Engineer: A phenylalanine stands out at this site, with both antibody chains gathered around it. It belongs to our target, a Psychrobacter protein containing a DsbD N-terminal domain.

Target sequence: MNDLFNSSSASQSKFLPVDKAFQVTSSTKATSKGTRLSITFDITPGHYVYKEQLALSFPKGINATPFTFNQAPVSIDDPTFGKVPVFTQRSVVATTMLTTNNGKGAKNAPIIIGWQGCAKAGLCYPPEKIKTKVNIAATRR

Starting antibody Fv: VH: QVQLVQSGAEVRKPGASVKVSCKASGDSFSGHLISWVRQAPGQGLEWMGGIYPISGGANYAQAFQGRVTITANESTSTAYMELSSLRSEDTAIYYCARTHPRYGSLDYWGAGTLVTVSS VL: DIQMTQSPSTLSASIGDRVTITCRASEGILFYLAWYQQKPGKAPKLLIYKADTLQSGAPSRFSGSGSGTDFTLTISSLQPDDFATYYCQQGQDFPYTFGGGTKLEIK

Folding the sequences together gives this model.
């Protein structure tokens, strides 16, 4: 009965909500060498994504190659960490190859994709995670 | 280097409200989240909520929703936490802390403000 | 909300011992895990952030490890100054949540 009420439903903000500042999606494609996982960032102008905050979590027995990117990062000065690499481009695709240690593949493997972005005007949004399930192709030769 | 200075101890009766302030010196709040954490006597730490002063966006733990209001004035580098409808169980030390923008860790803490609620 | 389960709740150990405190998250939090030390009458002090990174000024005998859901704080050789309560905290999702604490008592 006395559930939470929240009167702040429609606050006016000079910063976009995170889902308007960034659109982040993932896709997979089976290949003879495993499953290619692609993570696509559509980054609204005036925002950026940390390269180093992009992370995967997956079950034991699964491997992922280091991410490759279709864009080059730029360095920014982080008040706490000095220069850090970020992506400022409108569209960025990060790619990794997923395999299983035994080479037999996996169905519905739970994958967590972690990422984080900021507005250049000074707001860093909390870390985000995407929970997804992927089929990992068998690898033989 | 950053110091968070909190307002002094408060005594209140049940049903009243209390407002605690937290002022940063050194760097401003900037884009950091300012968190409020309480600790009842002999108990653990409980995150109450936080605010991004640059945007005014606030987030609250479910247990405090509807009773706590967190506000900030970016130009004075001051955050405020107001807790209403006080009960004896609200007797606690209330800390403010600056939250690291990348890791969600609370890297600088105020010394705490004791709030005592007694009839 | 992400529940943080910390163990043990109380630990007695001797100076020089290797001490291990564990923390488990109810769902994956990647590396967004912090450890705090709190002495009686004092505010908590950040020891470890990003699961394994020592905060500037913290003694090198403290280390953190883990990712995902299972995390560990280790004190390699316990010193008298280490008598305190230790908390883990996740910073992945709001609301941020703390473990229940581990009171470390020196024998």
């Amino acid at each position: 009965m006395n559930d939470l009420f929240n009167s702040s439903s429609a606050s006016q903000s000079k910063f976009l909500p995170v889902d308007k500042a960034f659109q982040v999606t993932s896709s997979t494609k089976a290949t003879s060498k495993g499953t290619r996982l692609s993570i696509t960032f559509d980054i609204t102008p005036g925002h950026y994504v940390y390269k180093e905050q992009l992370a995967l979590s997956f079950p034991k027995g699964i491997n992922a190659t280091p991410f490759t990117f279709n864009q080059a990062p730029v360095s920014i000065d982080d008040p706490t960490f000095g220069k850090v690499p970020v992506f400022t481009q409108r569209s960025v695709v990060a790619t990794t190859m997923l395999t299983t240690n035994n080479g037999k593949g996996a169905k519905n493997a739970p994958i967590i994709i972690g990422w984080q972005g900021c507005a250049k005007a000074g707001l860093c949004y909390p870390p985000e995670k995407i929970k997804t399930k992927v089929n990992i192709a068998a690898t033989r030769r | 280097q950053v110091q968070l200075v909190q307002s002094g101890a408060e005594v209140r009766k049940p049903g009243a409200s209390v407002k605690v302030s937290c002022k940063a010196s050194g760097d401003s709040f900037s884009g950091h989240l300012i968190s409020w954490v309480r600790q009842a006597p002999g108990q653990g730490l409980e995150w109450m909520g936080g605010i991004y002063p640059i945007s005014g966006g606030a987030n609250y733990a479910q247990a405090f929703q509807g009773r706590v209001t967190i506000t900030a004035n970016e130009s004075t580098s001051t955050a405020y936490m107001e807790l209403s409808s006080l009960r004896s169980e609200d007797t606690a030390i209330y800390y403010c802390a600056r939250t690291h923008p990348r890791y969600g860790s609370l890297d600088y803490w105020g010394a705490g403000t004791l709030v005592t609620v007694s009839s | 909300d992400i529940q943080m389960t910390q163990s043990p709740s109380t630990l007695s150990a001797s100076i020089g011992d290797r001490v291990t405190i564990t923390c488990r998250a109810s769902e994956g939090i990647l590396f967004y895990l912090a450890w705090y030390q709190q002495k009686p009458g004092k505010a908590p002090k950040l020891l470890i952030y990003k699961a394994d990174t020592l905060q500037s000024g913290a003694p090198s005998r403290f280390s953190g490890s883990g990712s995902g859901t299972d995390f560990t704080l280790t004190i390699s050789s316990l010193q008298p100054d280490d008598f305190a309560t230790y908390y883990c905290q996740q910073g992945q999702d709001f609301p941020y949540t703390f473990g229940g604490g581990t009171k470390l008592e020196i024998k």

How do I read the model?

Analyst: All structures and binding effects here are predictions, and none is an experimental finding. H: and L: mark the heavy and light chains, each numbered sequentially, while unprefixed residues are the target's. That phenylalanine is Phe81, met by H:His100, H:Arg102, H:Tyr103 and L:Tyr49. Each round is compared with the template, the best design so far.

Engineer: What does H:Arg102→Ser do in CDR-H3?

Analyst: Computed binding goes down sharply. Arginine lies against Tyr50 and Phe81, forms a salt bridge with Glu52 and hydrogen-bonds to Gln53. Serine has neither the reach nor the charge, which probably explains why the complex can no longer be placed reliably.

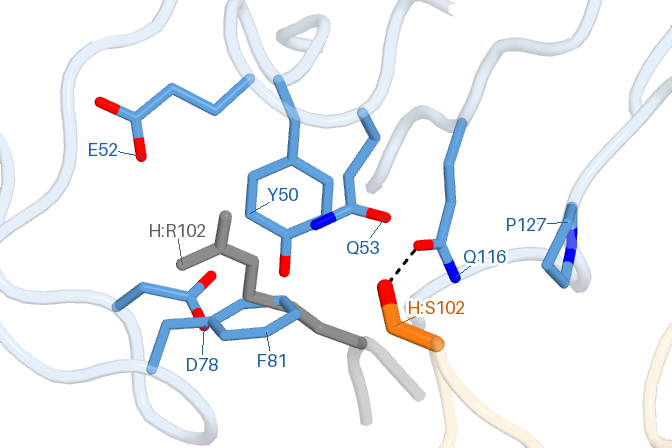
H:Arg102→Ser near Tyr50, Glu52, Gln53 and Phe81, with the old side chain gray, the new one orange and target residues blue. Each close-up shows one of several predicted models, with close polar atoms joined by dashes; the description keeps to bonds found in a majority of the models.

Engineer: And L:Asp93→Glu, in CDR-L3?

Analyst: It is superior by the score and becomes the template. Both acids pair with Lys129, but now L:Gln92 also hydrogen-bonds to that lysine. The longer side chain may let the two neighbours share it.

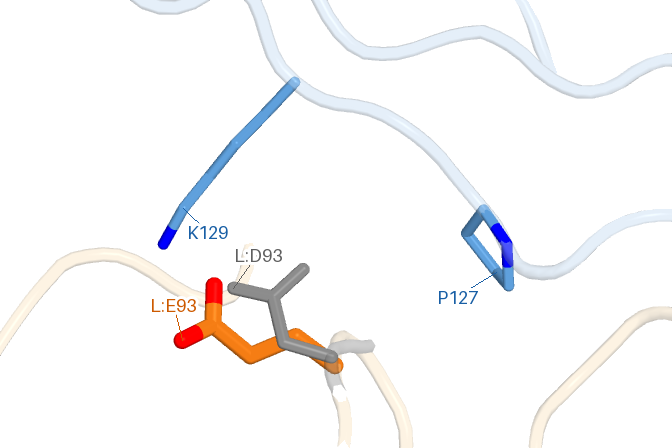
L:Asp93→Glu beside Pro127 and Lys129.

Engineer: How does H:Gly57→Thr fare in CDR-H2?

Analyst: The score is essentially level, so the template stays. Glycine only grazes Leu4, and threonine finds no lasting partner. Elsewhere, L:Leu30 picks up Ala55, to no evident benefit.

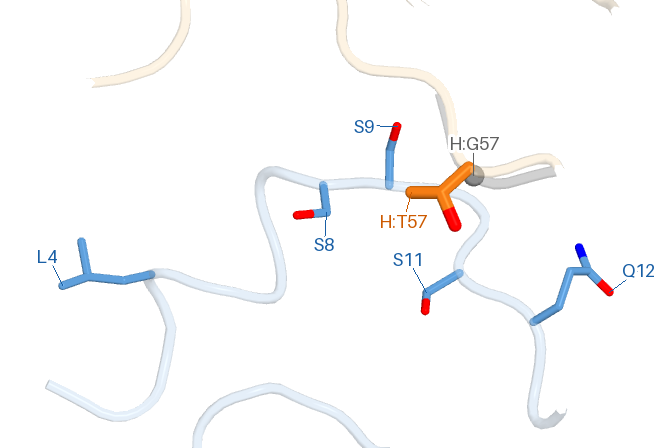
H:Gly57→Thr with Leu4, Ser8 and Ser9.

Engineer: What about H:Tyr52→Val, in the same loop?

Analyst: That is far inferior by the score. Tyrosine rests on Leu4, Leu123 and Pro126, whereas valine keeps only Leu123. A short branched side chain seems unable to cover this nonpolar patch as the ring does.

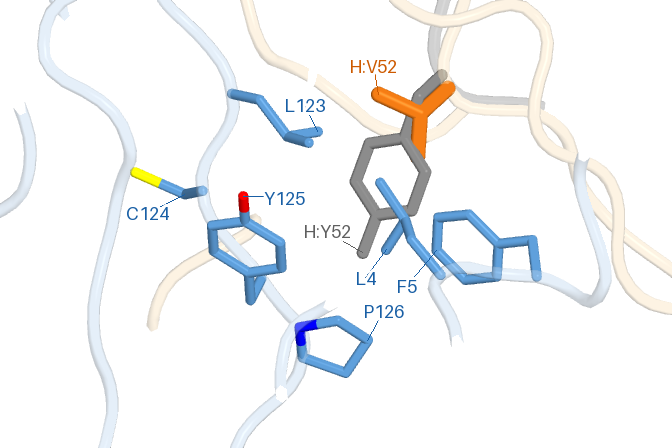
H:Tyr52→Val near Leu4, Leu123 and Pro126.

Engineer: What happens with L:Phe31→Val in CDR-L1?

Analyst: Computed binding goes down steeply. The ring lies over Gln53 and Ala55, and with valine the model settles on no dependable arrangement. Being hydrophobic is apparently insufficient here.

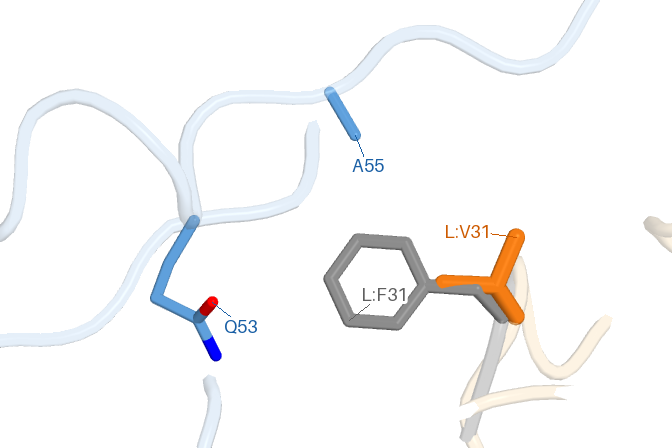
L:Phe31→Val overlaid on the template's pose, by Gln53 and Ala55.

Engineer: Suppose we combine H:Tyr52→Thr, H:Pro101→Phe and L:Leu30→Ala?

Analyst: The combination is much inferior by the score, and its placement is uncertain. In the template, the tyrosine covers the Leu123 patch, the leucine touches Ile112, and the proline sits on Cys124 with its backbone bonded to Gln116. Shrinking the tyrosine has already proved costly, but the blame cannot be divided.

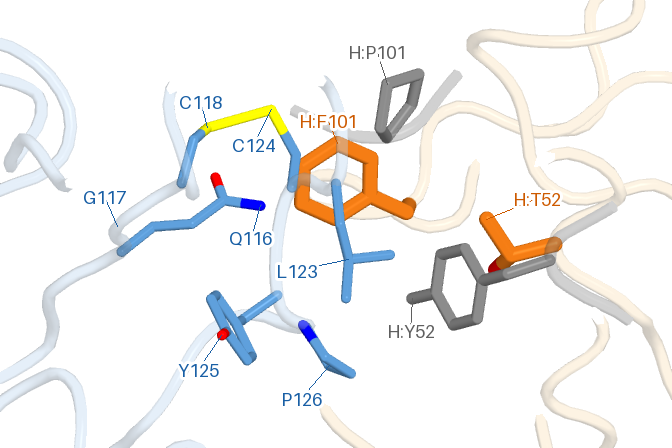
H:Pro101→Phe and H:Tyr52→Thr overlaid on the template's pose, near Gln116, Leu123, Cys124 and Pro126.

Engineer: And L:Phe31→Thr?

Analyst: Computed binding goes down a long way, again without a trustworthy pose. Threonine is shaped like valine but polar, so their shared problem is probably losing the broad ring over Gln53 and Ala55.

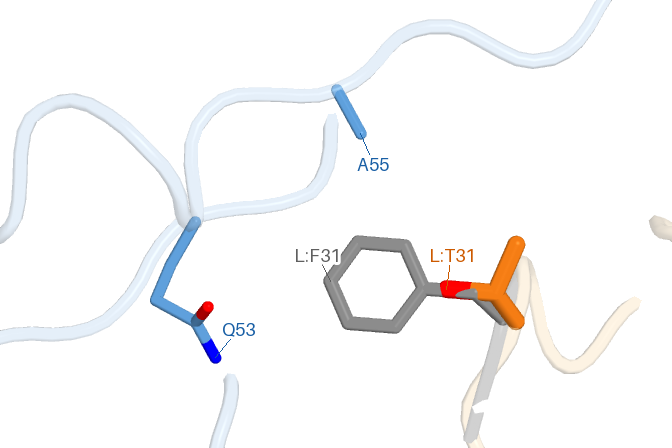
L:Phe31→Thr overlaid on the template's pose, by Gln53 and Ala55.

Engineer: Where does L:Gln92→Met take us in CDR-L3?

Analyst: Computed binding goes up, giving a new template. Glutamine touches and hydrogen-bonds to Lys129, while flexible, nonpolar methionine stretches along Pro127, Glu128 and Lys129. L:Leu30 also reaches Ser57. The wider packing may offset the loss of that hydrogen bond, of the L:Glu93 salt bridge and of H:Tyr52's contact with Leu4.

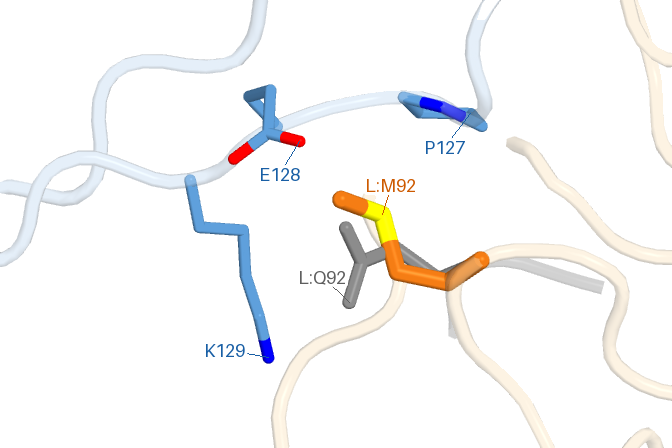
L:Gln92→Met alongside Pro127, Glu128 and Lys129.

Engineer: What comes of H:Gly31→Thr in CDR-H1, together with H:Gly57→Thr and L:Leu30→Phe?

Analyst: This set is superior by the score, and all three substitutions enter the template. H:Thr31 settles against Gly122, which glycine only brushed, while H:Thr57 has no stable partner. L:Phe30 extends leucine's Ser57 contact across Ala55, Leu56, Ile112 and Gly114, a strand surface that should suit a flat ring. L:Phe31 leaves Ala55, and H:Arg102 loses its packing on Gln53. This round alone cannot assign the credit.

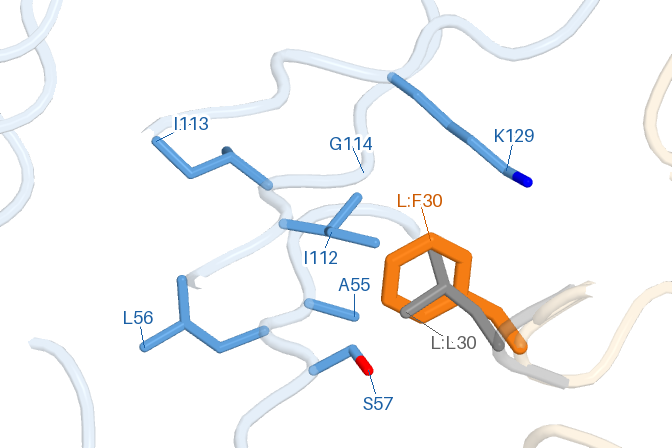
L:Leu30→Phe with Ala55, Leu56, Ser57, Ile112 and Gly114.

Engineer: How about H:Ile54→Leu, H:Arg102→Tyr and L:Phe30→Leu together?

Analyst: Computed binding goes down heavily, and no convincing complex emerges. The substitutions alter isoleucine's fit against Phe15, Gly122 and Leu123, remove the ring from the strands, and leave no charge to pair with Glu52. Given the serine result, I suspect the arginine's loss, though it is not isolated here.

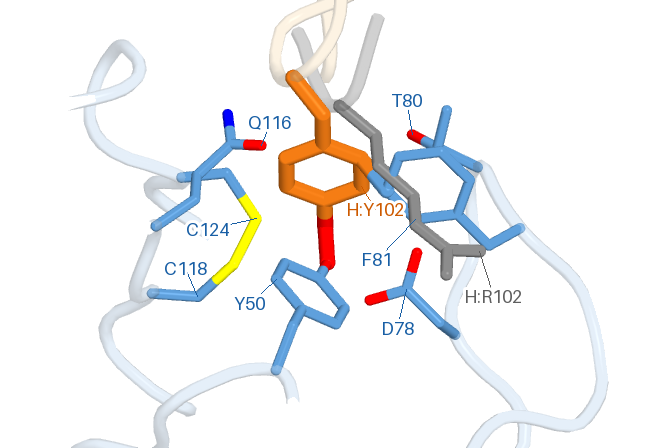
H:Arg102→Tyr near Tyr50, Asp78, Phe81 and Gln116.

Engineer: What follows from H:Ala58→Gly and H:Asn59→Asp in CDR-H2, plus L:Phe31→Leu?

Analyst: The result is inferior by the score. Both heavy-chain positions were free of steady contacts. Now H:Gly58 makes a backbone-to-backbone hydrogen bond with Phe5, and H:Asp59 skims the same residue. L:Leu31, however, loses the ring's hold on Gln53. That fits the other replacements of this phenylalanine, without proving it responsible.

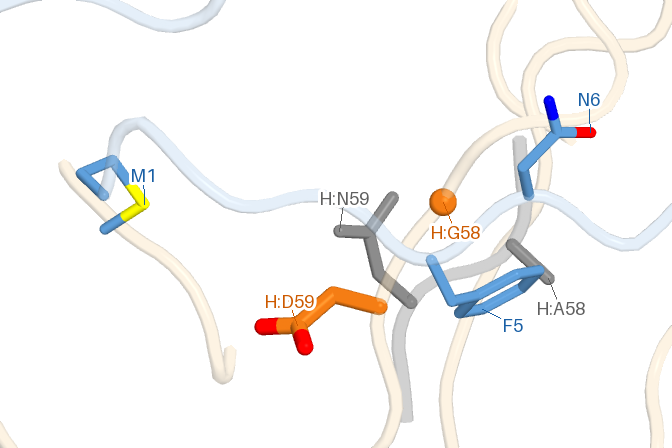
H:Ala58→Gly and H:Asn59→Asp with Met1, Phe5 and Asn6.

Engineer: What does L:Phe30→Arg give?

Analyst: A design far inferior by the score, with no reliable docking. The ring's patch around Ala55, Ile112 and Gly114 is uncharged, so it probably offers little compensation for burying arginine's charge.

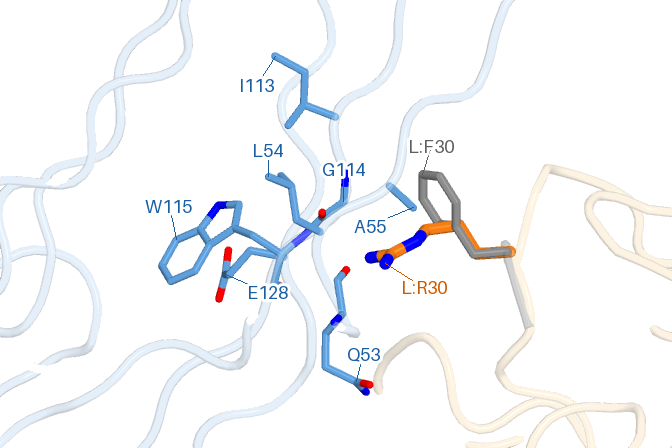
L:Phe30→Arg overlaid on the template's pose, near Gln53, Ala55 and Gly114.

Engineer: And L:Met92→Gln?

Analyst: Computed binding holds about steady, and methionine stays. Glutamine keeps Lys129 but gives up Pro127 and Glu128. L:Phe30 gains Lys129, while H:Ile54 loses Leu123. Methionine's earlier advantage therefore seems to depend on its surroundings.

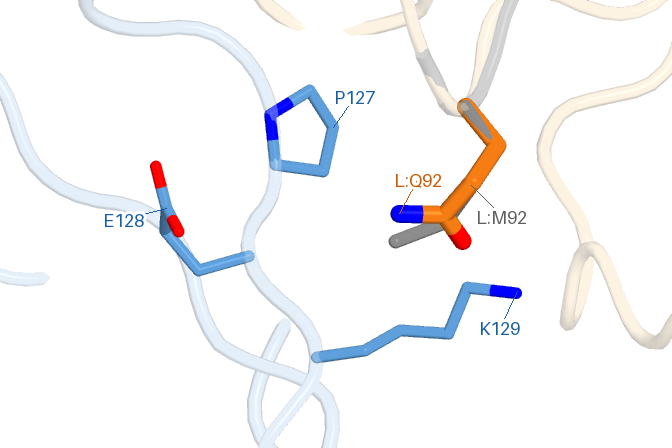
L:Met92→Gln beside Pro127, Glu128 and Lys129.

Engineer: What about H:Ser55→Val, H:Ala58→Arg and H:Tyr103→Leu?

Analyst: Computed binding goes down markedly. Valine retains Phe15, H:Arg58 finds no partner, and leucine keeps tyrosine's Phe81 contact while adding Thr80. H:His100 gains a hydrogen bond to Thr80, and H:Arg102 gains one to Tyr50 plus a salt bridge with Asp78. But H:Thr31 leaves Gly122, and H:Ile54 leaves Gly122 and Leu123. That lost packing may outweigh the polar gains, though no single substitution can be blamed.

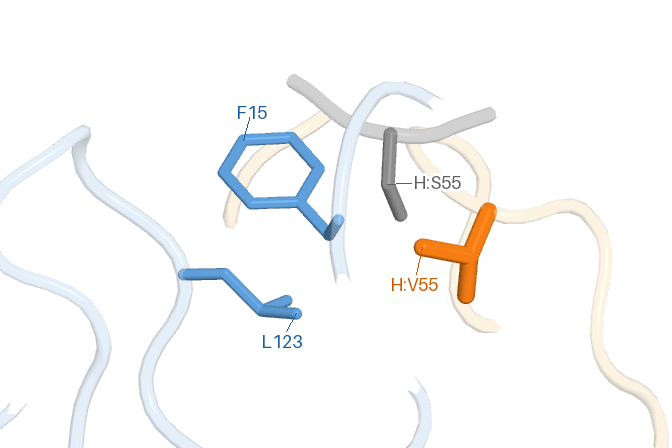
H:Ser55→Val near Phe15 and Leu123.

Engineer: How does L:Phe30→Ile compare?

Analyst: By the score, it is inferior. Isoleucine keeps Ile112 and Gly114 but misses Ala55, Leu56 and Ser57. L:Phe31 regains Ala55, H:Arg102 packs against Gln53 again, and L:Glu27 pairs with Lys131, without making up the difference. The ring's breadth appears to matter.

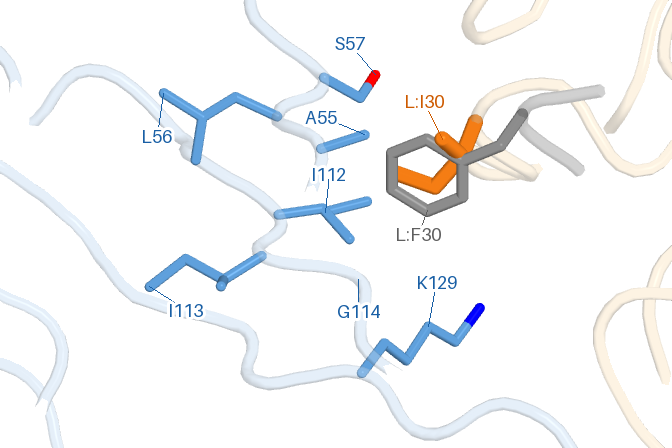
L:Phe30→Ile with Ala55, Leu56, Ser57, Ile112 and Gly114.

Engineer: And H:Thr57→Gly?

Analyst: The score hardly moves, so the template is retained. Neither residue engages the target steadily, and L:Phe30 adds Lys129. Threonine thus seems to have contributed little when it arrived with H:Thr31 and L:Phe30.

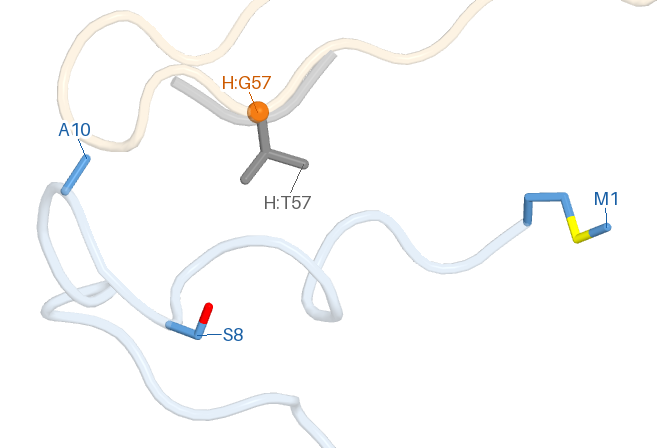
H:Thr57→Gly with Met1, Ser8 and Ala10.

Engineer: Which design is best overall?

Analyst: The template carrying H:Gly31→Thr, H:Gly57→Thr, L:Leu30→Phe, L:Gln92→Met and L:Asp93→Glu. It is far superior to the start by the score, and its interface is predicted with confidence.

Final sequence: VH: QVQLVQSGAEVRKPGASVKVSCKASGDSFSTHLISWVRQAPGQGLEWMGGIYPISGTANYAQAFQGRVTITANESTSTAYMELSSLRSEDTAIYYCARTHPRYGSLDYWGAGTLVTVSS VL: DIQMTQSPSTLSASIGDRVTITCRASEGIFFYLAWYQQKPGKAPKLLIYKADTLQSGAPSRFSGSGSGTDFTLTISSLQPDDFATYYCQQGMEFPYTFGGGTKLEIK

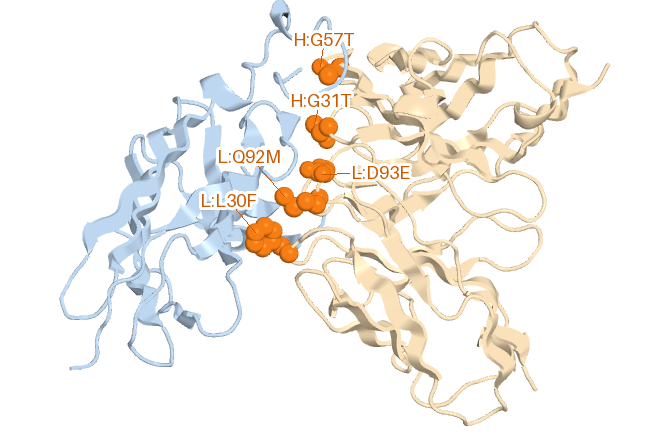
The whole final complex, with the target pale blue, the binder pale orange and side chains that differ from the start as orange spheres.

Engineer: So what does this target want from a binder?

Analyst: The predictions favor the long, positive H:Arg102, which pairs with Glu52 and lies against Tyr50 and Phe81. They favor aromatic rings at H:Tyr52 against Leu123, at L:Phe31 against Gln53, and at L:Phe30 across the strands bearing Ala55 and Ile112. H:Ile54 and H:Thr31 add close packing around Gly122, though neither is tested alone.

There is more freedom elsewhere. Glutamate is preferred to aspartate at L:93, although its salt bridge does not persist. L:92 accepts methionine or glutamine in the final setting, and H:57 accepts glycine or threonine. The models argue against shrinking the key rings, placing arginine at L:30, removing it from H:102, or trading established packing for extra polar contacts.